Reshaping a minibinder against a DUF3293 protein

A cysteine on a helix, flanked by charged side chains and nearby loops, marks the binding site on the target, a DUF3293 domain-containing protein from Betaproteobacteria. Nothing here comes from measurement; every structure and outcome is a prediction.

Target sequence: MSRAAMEAAFLATTYRVETPERSFDLRIGVASAGFDEFLCRQAVSLGKPAAAGPAGAAIGWGIVTAYNPGERLSEHQNEIRQRRLRERIAASAGACFAASNLPDADAHWPVEPSYLVLPVDEQRLAALGREFCQLAVVYGETGLAPRLLWL

Starting binder, 84 residues: SKVEKLLQLIINLVFIEAARHARENGGDLSREEREELLKKIGENMKKLYPSLFEELEELGFRVKIKLSFEGKKIKYEVTLEPIN

Predicted starting complex, target first:
């Protein structure tokens, strides 16, 4: 599959995040005020210091999966990988929320479970995605539209 | 306290909204354009985050947001007024 075809598939994917308050349907290139509010609430909950000023309220976040690392795997192999990813995320300070990568109806690609992770900077997110051999991850910051981060 | 957390949340969101508009308006603005931008930011806060304002009103406070320009930067002050 060409890089352009893969990118088009990522851009057509809905990243559905489940939180205790509500679900969010995120799209690459599309900002969401509701999600920005959620991210600001998370920053407050995590004890981000107010002394850093309002700029300290902005946090980086990512959506990452361990499923199908550059190739299709069996469901069992994917489940083992996803469990390892969850353990790696749990070893970090921060928050983790269940998510689902919902491909466009015309894409011949399966729904994949994923995780929203925060706070995370671009470098840490990229390293995590590379550890699980992913082609790309979704990266965002409060107030900005999410973008595709090629690994 | 809940009131302090909600106030901090509104302050953070005002900063984010102001920063977004600053990125989108990279050129010099006339006095009239500045005034319209500040009004738009204030209106957008109420439009985008009405539940936050409602939560504070239920706790007995009305939110006041003052916006002004300091050079090219937007200065803001968020205060709470007791309703009763």
């Amino acid at each position: 599959m060409s890089r352009a075809a893969m990118e088009a598939a990522f851009l057509a994917t809905t990243y559905r995040v489940e939180t205790p308050e509500r679900s969010f349907d995120l799209r690459i290139g599309v900002a969401s005020a509701g999600f920005d509010e959620f991210l600001c609430r998370q920053a407050v909950s995590l004890g981000k210091p107010a002394a850093a000023g309002p700029a300290g309220a902005a946090i980086g976040w990512g959506i990452v999966t361990a499923y199908n690392p550059g190739e299709r795997l069996s469901e069992h192999q994917n489940e083992i990988r996803q469990r390892r990813l969850r353990e790696r995320i749990a070893a970090s300070a921060g928050a983790c929320f269940a998510a689902s990568n919902l491909p466009d109806a015309d894409a011949h690609w399966p729904v994949e479970p994923s995780y929203l992770v925060l706070p995370v900077d671009e470098q840490r997110l990229a390293a995590l995605g590379r550890e699980f051999c992913q082609l790309a991850v979704v990266y965002g910051e409060t107030g900005l539209a999410p973008r595709l981060l090629w690994l | 306290s809940k009131v302090e957390k909600l106030l901090q949340l509104i302050i953070n969101l005002v900063f984010i909204e102001a920063a977004r508009h600053a990125r989108e308006n990279g050129g010099d603005l006339s006095r009239e354009e500045r005034e319209e931008l500040l009004k738009k930011i204030g209106e957008n806060m109420k439009k985008l985050y009405p539940s936050l304002f409602e939560e504070l009103e239920e706790l007995g406070f009305r939110v006041k947001i003052k916006l002004s320009f300091e050079g090219k930067k937007i200065k803001y002050e968020v205060t709470l007024e007791p309703i009763n």

At the start, binder helix 1 rests Leu9 and Leu13 against that cysteine, target Cys40, and reaches the target loops around Ala57 and Thr142. Binder Tyr49 and Leu52 lie against target Glu37, while binder Glu55 forms a salt bridge with target Arg41. Each mutant is a set of binder edits made on the running best and compared with it.

Mutant 1. Once Asn12Tyr and Ala19Arg are introduced in helix 1, the design becomes a tighter binder in the prediction. Asn12 meets only target Ala57, whereas the tyrosine also covers target Cys40, Ala43, Val44, Pro54 and Gly56. Ala19 has no lasting partner, but arginine forms a salt bridge with target Glu141 and a hydrogen bond to the backbone of target Thr142. Nonpolar burial and polar pairing may both help, and both edits are kept.

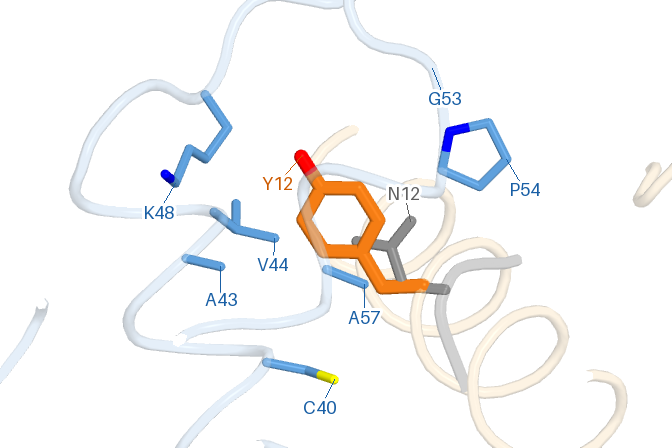
Asn12Tyr, with the old side chain gray, the new one orange and target residues including Cys40, Val44 and Ala57 blue. Here and below, any dashes link polar atoms that lie close in one sampled model; the text follows the consensus of the predictions, so the two can differ.

Mutant 2. In this model, Phe15Leu and Arg20Val appear to leave binding about as it was. On helix 1, position 15 keeps target Pro54 and trades Ala55 for Gly53 and Ala57, while valine settles against target Gly143, which Arg20 only grazes. Binder Arg19 loses its backbone hydrogen bond, so gains and losses may cancel. Neither edit is kept.

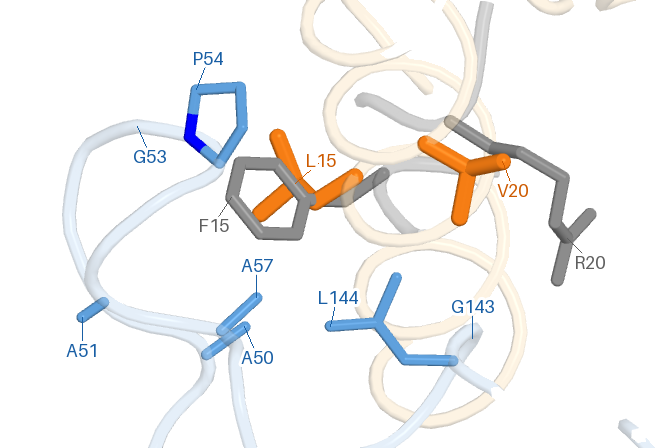
Phe15Leu and Arg20Val with target Pro54, Ala57 and Gly143.

Mutant 3. Introduce Ile11Phe and Tyr12Glu in helix 1 and what you get is a steep decline in predicted binding. Beforehand, Ile11 brushes target Pro54 and Tyr12 covers the patch around target Cys40; afterwards, the binder cannot be placed reliably. Burying a carboxylate on that nonpolar patch is plausibly costly, though the phenylalanine may contribute. Both are dropped.

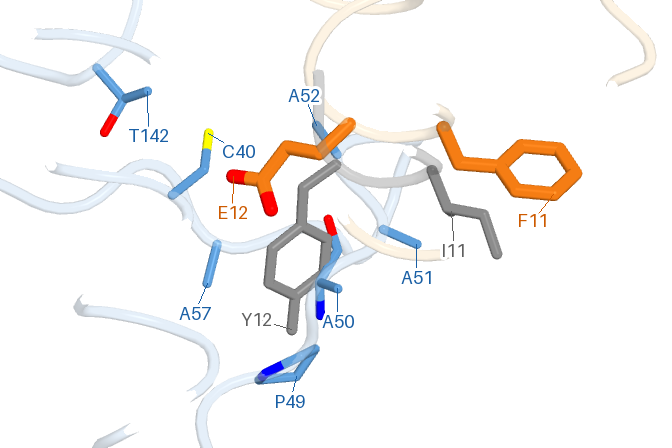
Tyr12Glu and Ile11Phe with target Cys40, Pro49, Ala50 and Ala57.

Mutant 4. For Tyr49His and Tyr76Gln, the computed consequence is that binding improves. In a binder loop, Tyr49 leans on target Ala33 and Glu37, whereas histidine hydrogen-bonds to that glutamate. On strand 2, glutamine gives up most of Tyr76's contact with target Pro54. A polar partner for the carboxylate is an appealing explanation, but the edits are not tested separately. Both carry forward.

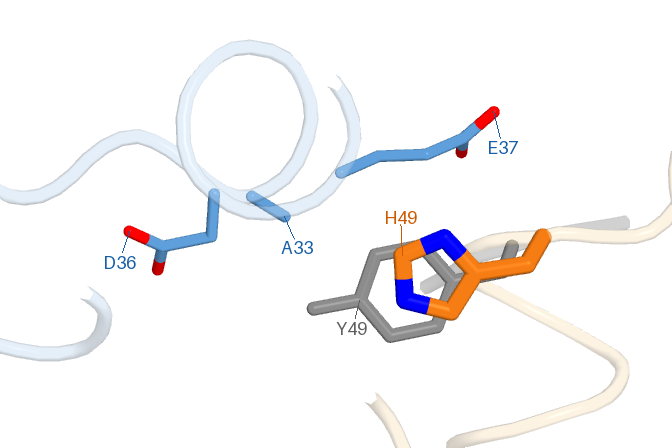
Tyr49His with target Ala33, Asp36 and Glu37.

Mutant 5. Once Leu9Arg and Ile16Met enter helix 1, the design is predicted to bind far more weakly. Leu9 sits against target Cys40 and Arg41, and Ile16 against target Ala57, Ala58 and Thr142; the replacements have no trustworthy placement. An arginine beside target Arg41 could suffer charge repulsion. The running best stands.

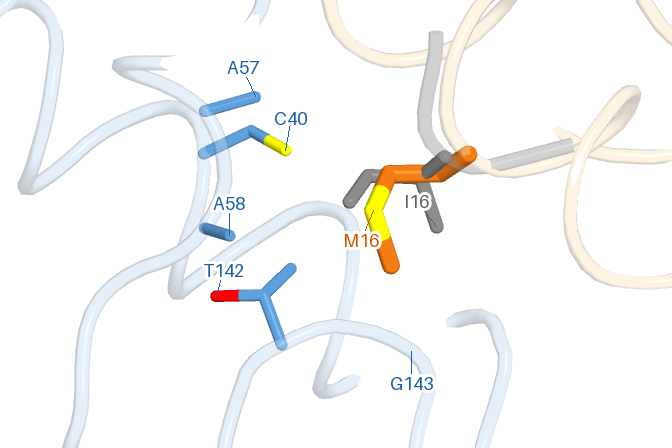
Ile16Met, laid onto the earlier design's pose, with target Ala57, Ala58 and Thr142.

Mutant 6. In this model, Leu9Tyr and His49Tyr appear to leave the binder much worse at binding, with no dependable bound arrangement. The loop edit removes the histidine that bonds to target Glu37, but earlier designs dock with Tyr49. Suspicion therefore leans toward Tyr9, whose ring may crowd target Cys40 and Arg41. Neither edit stays.

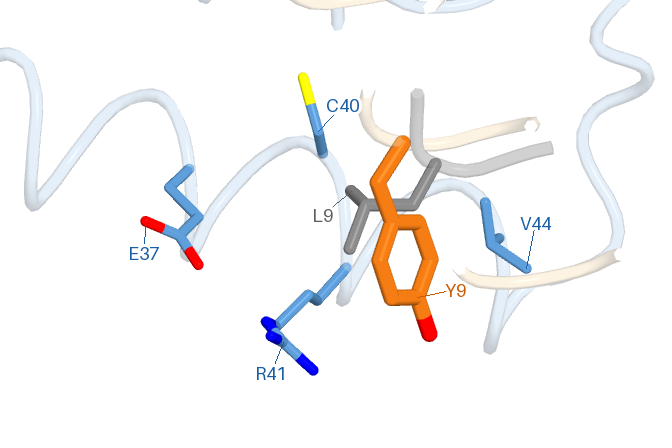
Leu9Tyr with target Glu37, Cys40, Arg41 and Val44.

Mutant 7. Introduce Ile16Tyr and Ser51Tyr and you get a decline in modelled binding. Unlike isoleucine, Tyr16 hydrogen-bonds to the target backbone at Pro54 and Ala58, but binder Lys5 and Gln8 lose target Val44. On helix 3, position 51 loses its faint touch on target Glu37. Bulk at 16 may shift helix 1, gaining local contacts at the expense of others. Both edits are discarded.

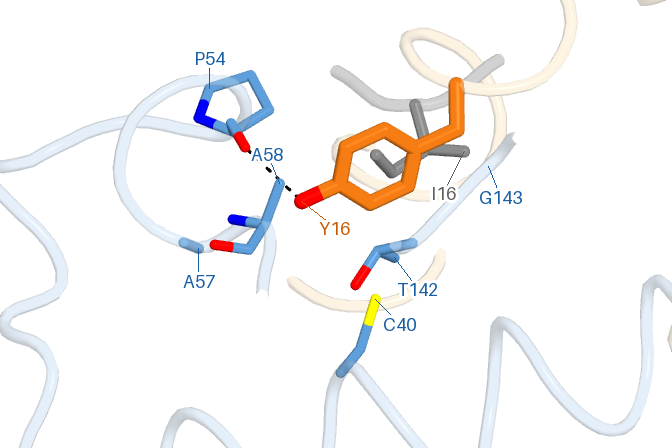
Ile16Tyr with target Cys40, Pro54, Ala58 and Thr142.

Mutant 8. With Leu9Val and Ile16Thr, the predicted consequence is stronger binding. Valine keeps leucine's contacts with target Cys40 and Arg41 and adds Val44, while threonine retains only target Thr142. Binder Gln8 and Tyr12 now hydrogen-bond to the target backbone at Ala50 and Lys48, respectively. Smaller side chains may let helix 1 and that loop fit together more comfortably. Both edits join the running best.

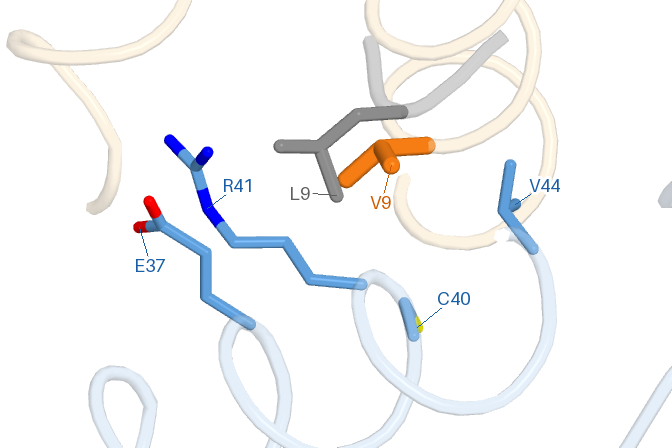
Leu9Val with target Glu37, Cys40, Arg41 and Val44.

Mutant 9. Once Gln8Asn and Arg23Trp are introduced in helix 1, the binder is expected to be neither tighter nor weaker. The shorter amide still touches target Val44 and Ala50 but lacks glutamine's backbone hydrogen bond. Tryptophan lies on target Leu144, as the arginine does. A salt bridge from binder Arg19 to target Glu141 may compensate for the lost bond. Neither edit is adopted.

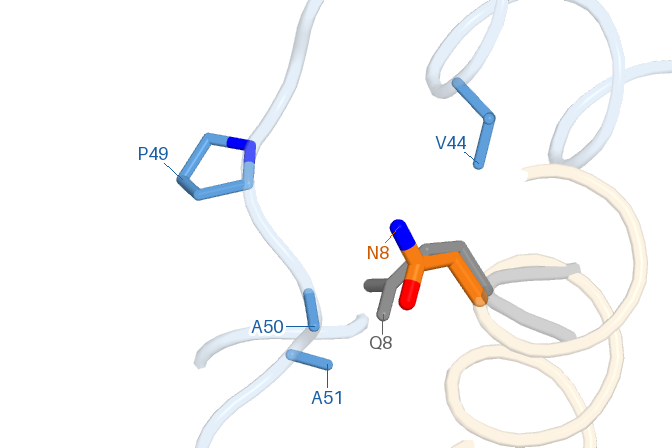
Gln8Asn with target Val44, Pro49, Ala50 and Ala51.

Mutant 10. In this model, Tyr12Asn and His49Pro appear to leave the binder far poorer at binding, and its position becomes uncertain. The edits remove both the ring reaching from target Cys40 to Ile59 and the histidine bonded to target Glu37. Proline may also distort the binder's loop by restricting its backbone. Both are rejected.

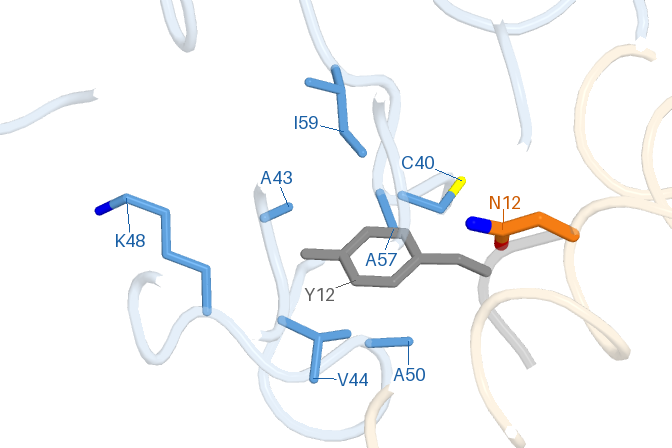
Tyr12Asn, laid onto the earlier design's pose, with target Cys40, Val44, Lys48 and Ile59.

Mutant 11. Introduce Tyr12Leu and Arg19Ala and what you get is no real shift in predicted binding. Leucine holds target Cys40, Ala50 and Ala57 without tyrosine's bond to target Lys48, and alanine abandons arginine's contacts with target Ala58 and Thr142. Those interactions seem dispensable here, although the contacts do not show why. The running best is unchanged.

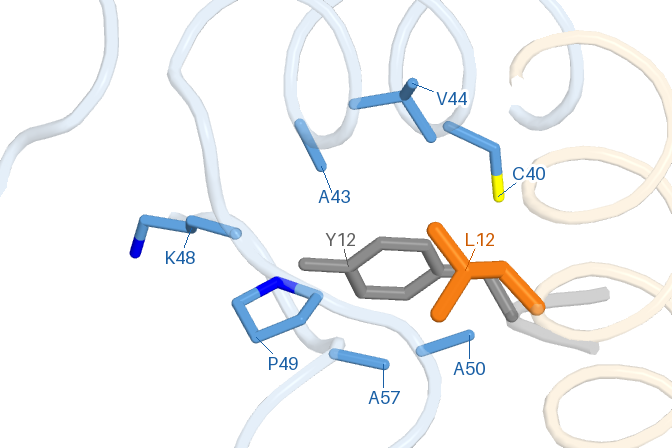
Tyr12Leu with target Cys40, Lys48, Ala50 and Ala57.

Mutant 12. For Gln8Ser and Tyr12Leu, the modelled consequence is that binding holds. Serine keeps target Val44, and leucine touches target Cys40, Lys48 and Ala57, but neither bonds to the loop backbone. Binder Arg19 swaps its bond to target Thr142 for a salt bridge with target Glu141. The backbone bonds again look optional, and neither edit is retained.

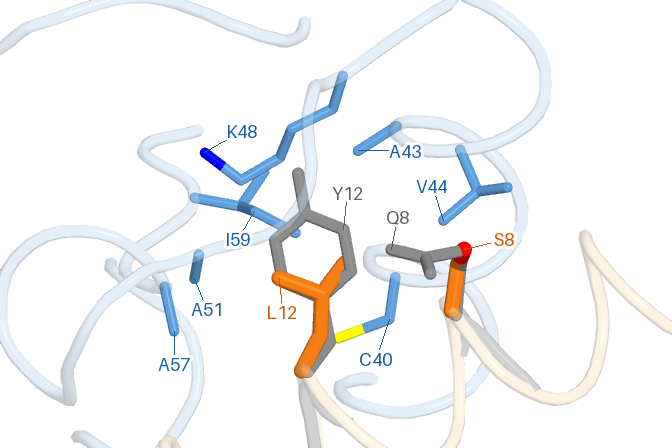
Tyr12Leu and Gln8Ser with target Cys40, Val44, Lys48 and Ala57.

Mutant 13. Once Val9Glu and Arg19Asn are introduced, the design becomes a much weaker binder by prediction, with no credible docking. Glutamate might seem a partner for target Arg41, but Val9 also lies against target Cys40 and Val44, where a charge would probably be poorly solvated. Since mutant 11 tolerates losing Arg19, Glu9 is the likelier cause. Both are dropped.

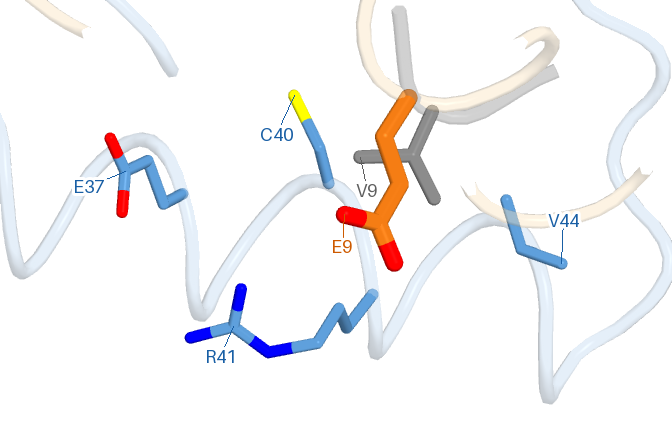
Val9Glu with target Glu37, Cys40, Arg41 and Val44.

Mutant 14. In this model, Phe15Leu and Leu52Phe appear to weaken binding greatly. Phe15 touches target Ala57 and Leu52, on helix 3, touches target Glu37; the new contacts cannot be assigned reliably. Phe15Leu is tolerated in mutant 2, albeit in another background, so crowding by the ring at 52 is a reasonable guess. Neither edit carries forward.

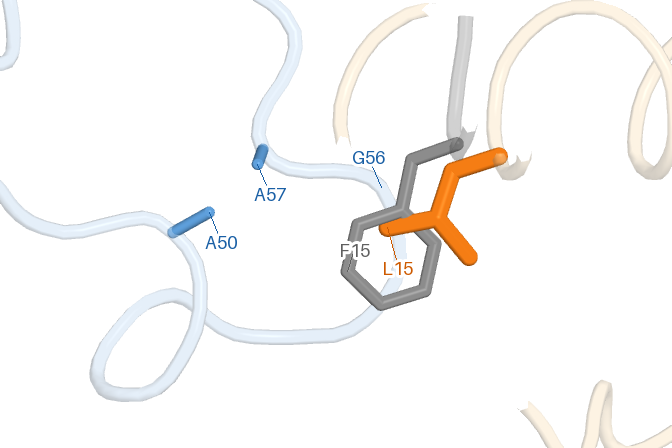
Phe15Leu, laid onto the earlier design's pose, with target Ala50, Gly56 and Ala57.

Mutant 15. Introduce Lys5Trp and Ser51His and the result is a decline in computed binding. On helix 1, tryptophan keeps lysine's contact with target Val44, adds target Arg41 and hydrogen-bonds to target Ser45. However, histidine forfeits serine's hydrogen bond to target Glu37, and binder Val9 leaves target Cys40. These losses may outweigh gains at the rim, and the running best stays.

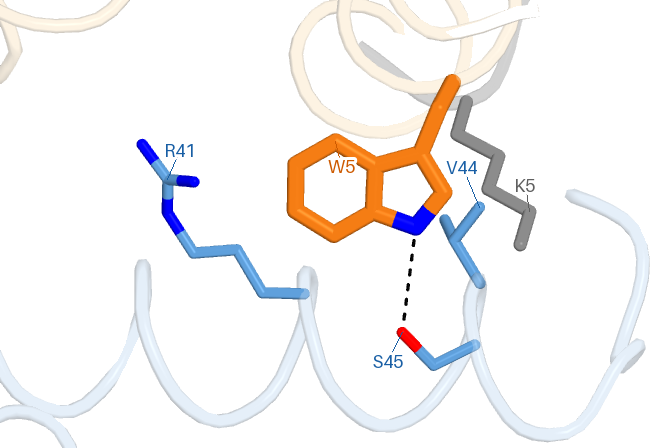
Lys5Trp with target Arg41, Val44 and Ser45.

Mutant 16. With Tyr12Ser and Thr16Ile, the predicted consequence is that binding stays about level. Of tyrosine's partners, serine keeps only target Cys40, while isoleucine meets target Thr142 as threonine does. Binder Gln8, Ile11 and Arg19 also lose interactions with the target loop, so the contacts do not explain this tolerance. Neither edit is taken up.

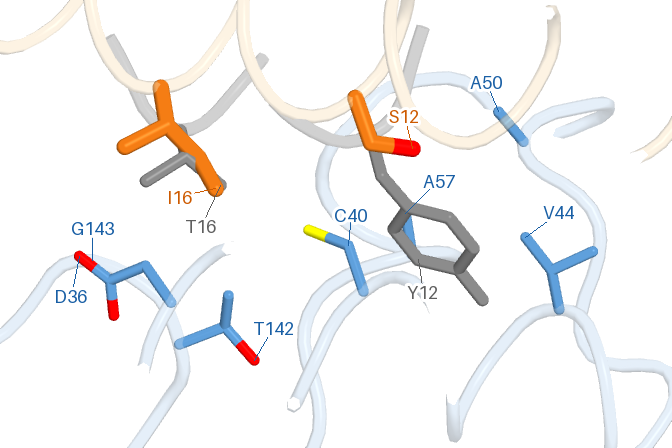
Tyr12Ser and Thr16Ile with target Cys40, Ala57 and Thr142.

Mutant 17. Once His49Arg and Ser51Tyr are introduced, the binder is predicted to become far weaker. Both original side chains hydrogen-bond to target Glu37, and the mutant yields no convincing complex. Arginine offers a complementary charge, but these larger residues may not fit the geometry around the carboxylate. Both are set aside.

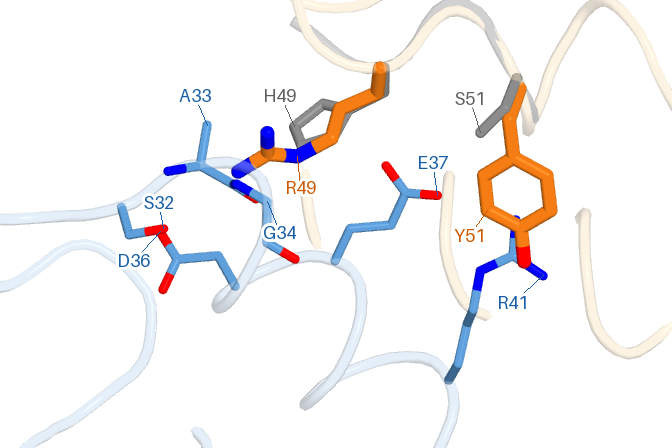
His49Arg and Ser51Tyr, laid onto the earlier design's pose, with target Ala33, Asp36, Glu37 and Arg41.

Mutant 18. In this model, Phe15Ala and Lys73Glu appear to leave the binder better at binding the target. Phenylalanine's contact with target Ala57 gives way to a glancing one with target Pro54, and position 73, on strand 2, has no persistent target contact either way. The contacts do not explain the gain, though reduced bulk or altered charge might. Both edits are kept.

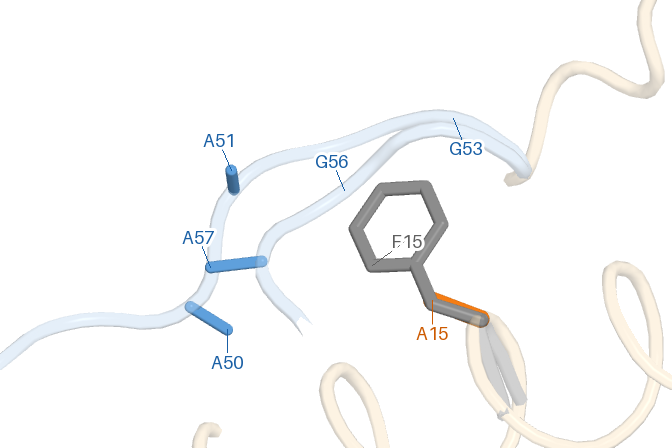
Phe15Ala with target Ala50, Gly53, Gly56 and Ala57.

Mutant 19. Introduce Gln8Val and Tyr12Val and what you get is a large decline in predicted binding. Val8 touches target Val44 and Pro49, and Val12 target Cys40, Pro49 and Ala57, but the backbone bonds at both positions vanish. Binder Arg19 moves from target Ala58 and Thr142 to target Ala55. Mutant 12 tolerates losing the same backbone bonds, so valine's branched shape or low helix propensity may matter more. Neither edit is kept.

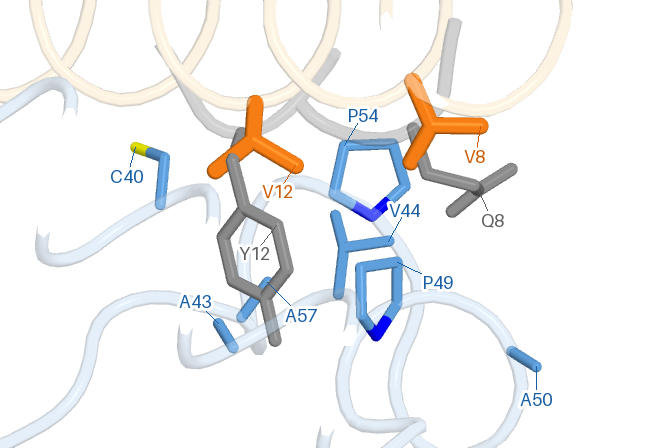
Tyr12Val and Gln8Val with target Cys40, Val44, Pro49 and Ala57.

The overall best is mutant 18, predicted to bind far better than the start through a confidently modelled interface. It carries Leu9Val, Asn12Tyr, Phe15Ala, Ile16Thr, Ala19Arg, Tyr49His, Lys73Glu and Tyr76Gln.

Final sequence: SKVEKLLQVIIYLVATEARRHARENGGDLSREEREELLKKIGENMKKLHPSLFEELEELGFRVKIKLSFEGKEIKQEVTLEPIN

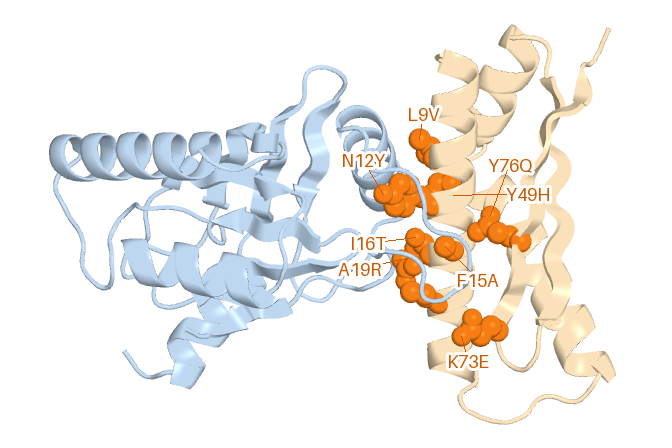
The final complex, with the target pale blue, the binder pale orange and side chains that differ from the start as orange spheres.

The predictions favor a binder helix lying across target Cys40 and Val44, with a compact aliphatic residue at binder position 9, leucine at 13 and tyrosine at 12, although leucine or serine at 12 can keep pace. Toward the target's loops, the favored design pairs small Ala15 and Thr16 with Gln8 and Arg19, whose hydrogen bonds appear replaceable. Around target Glu37, it uses binder His49 and Ser51 as hydrogen-bond partners with Leu52 alongside, while binder Glu55 pairs with target Arg41.

Because the edits come in pairs, warnings about single positions remain inferences. The predictions disfavor charge or an aromatic ring at binder position 9, glutamate at 12, valines at both 8 and 12, and larger replacements at 16, 51 or 52. Overall, they favor side chains that fit this surface over those that merely touch more of it.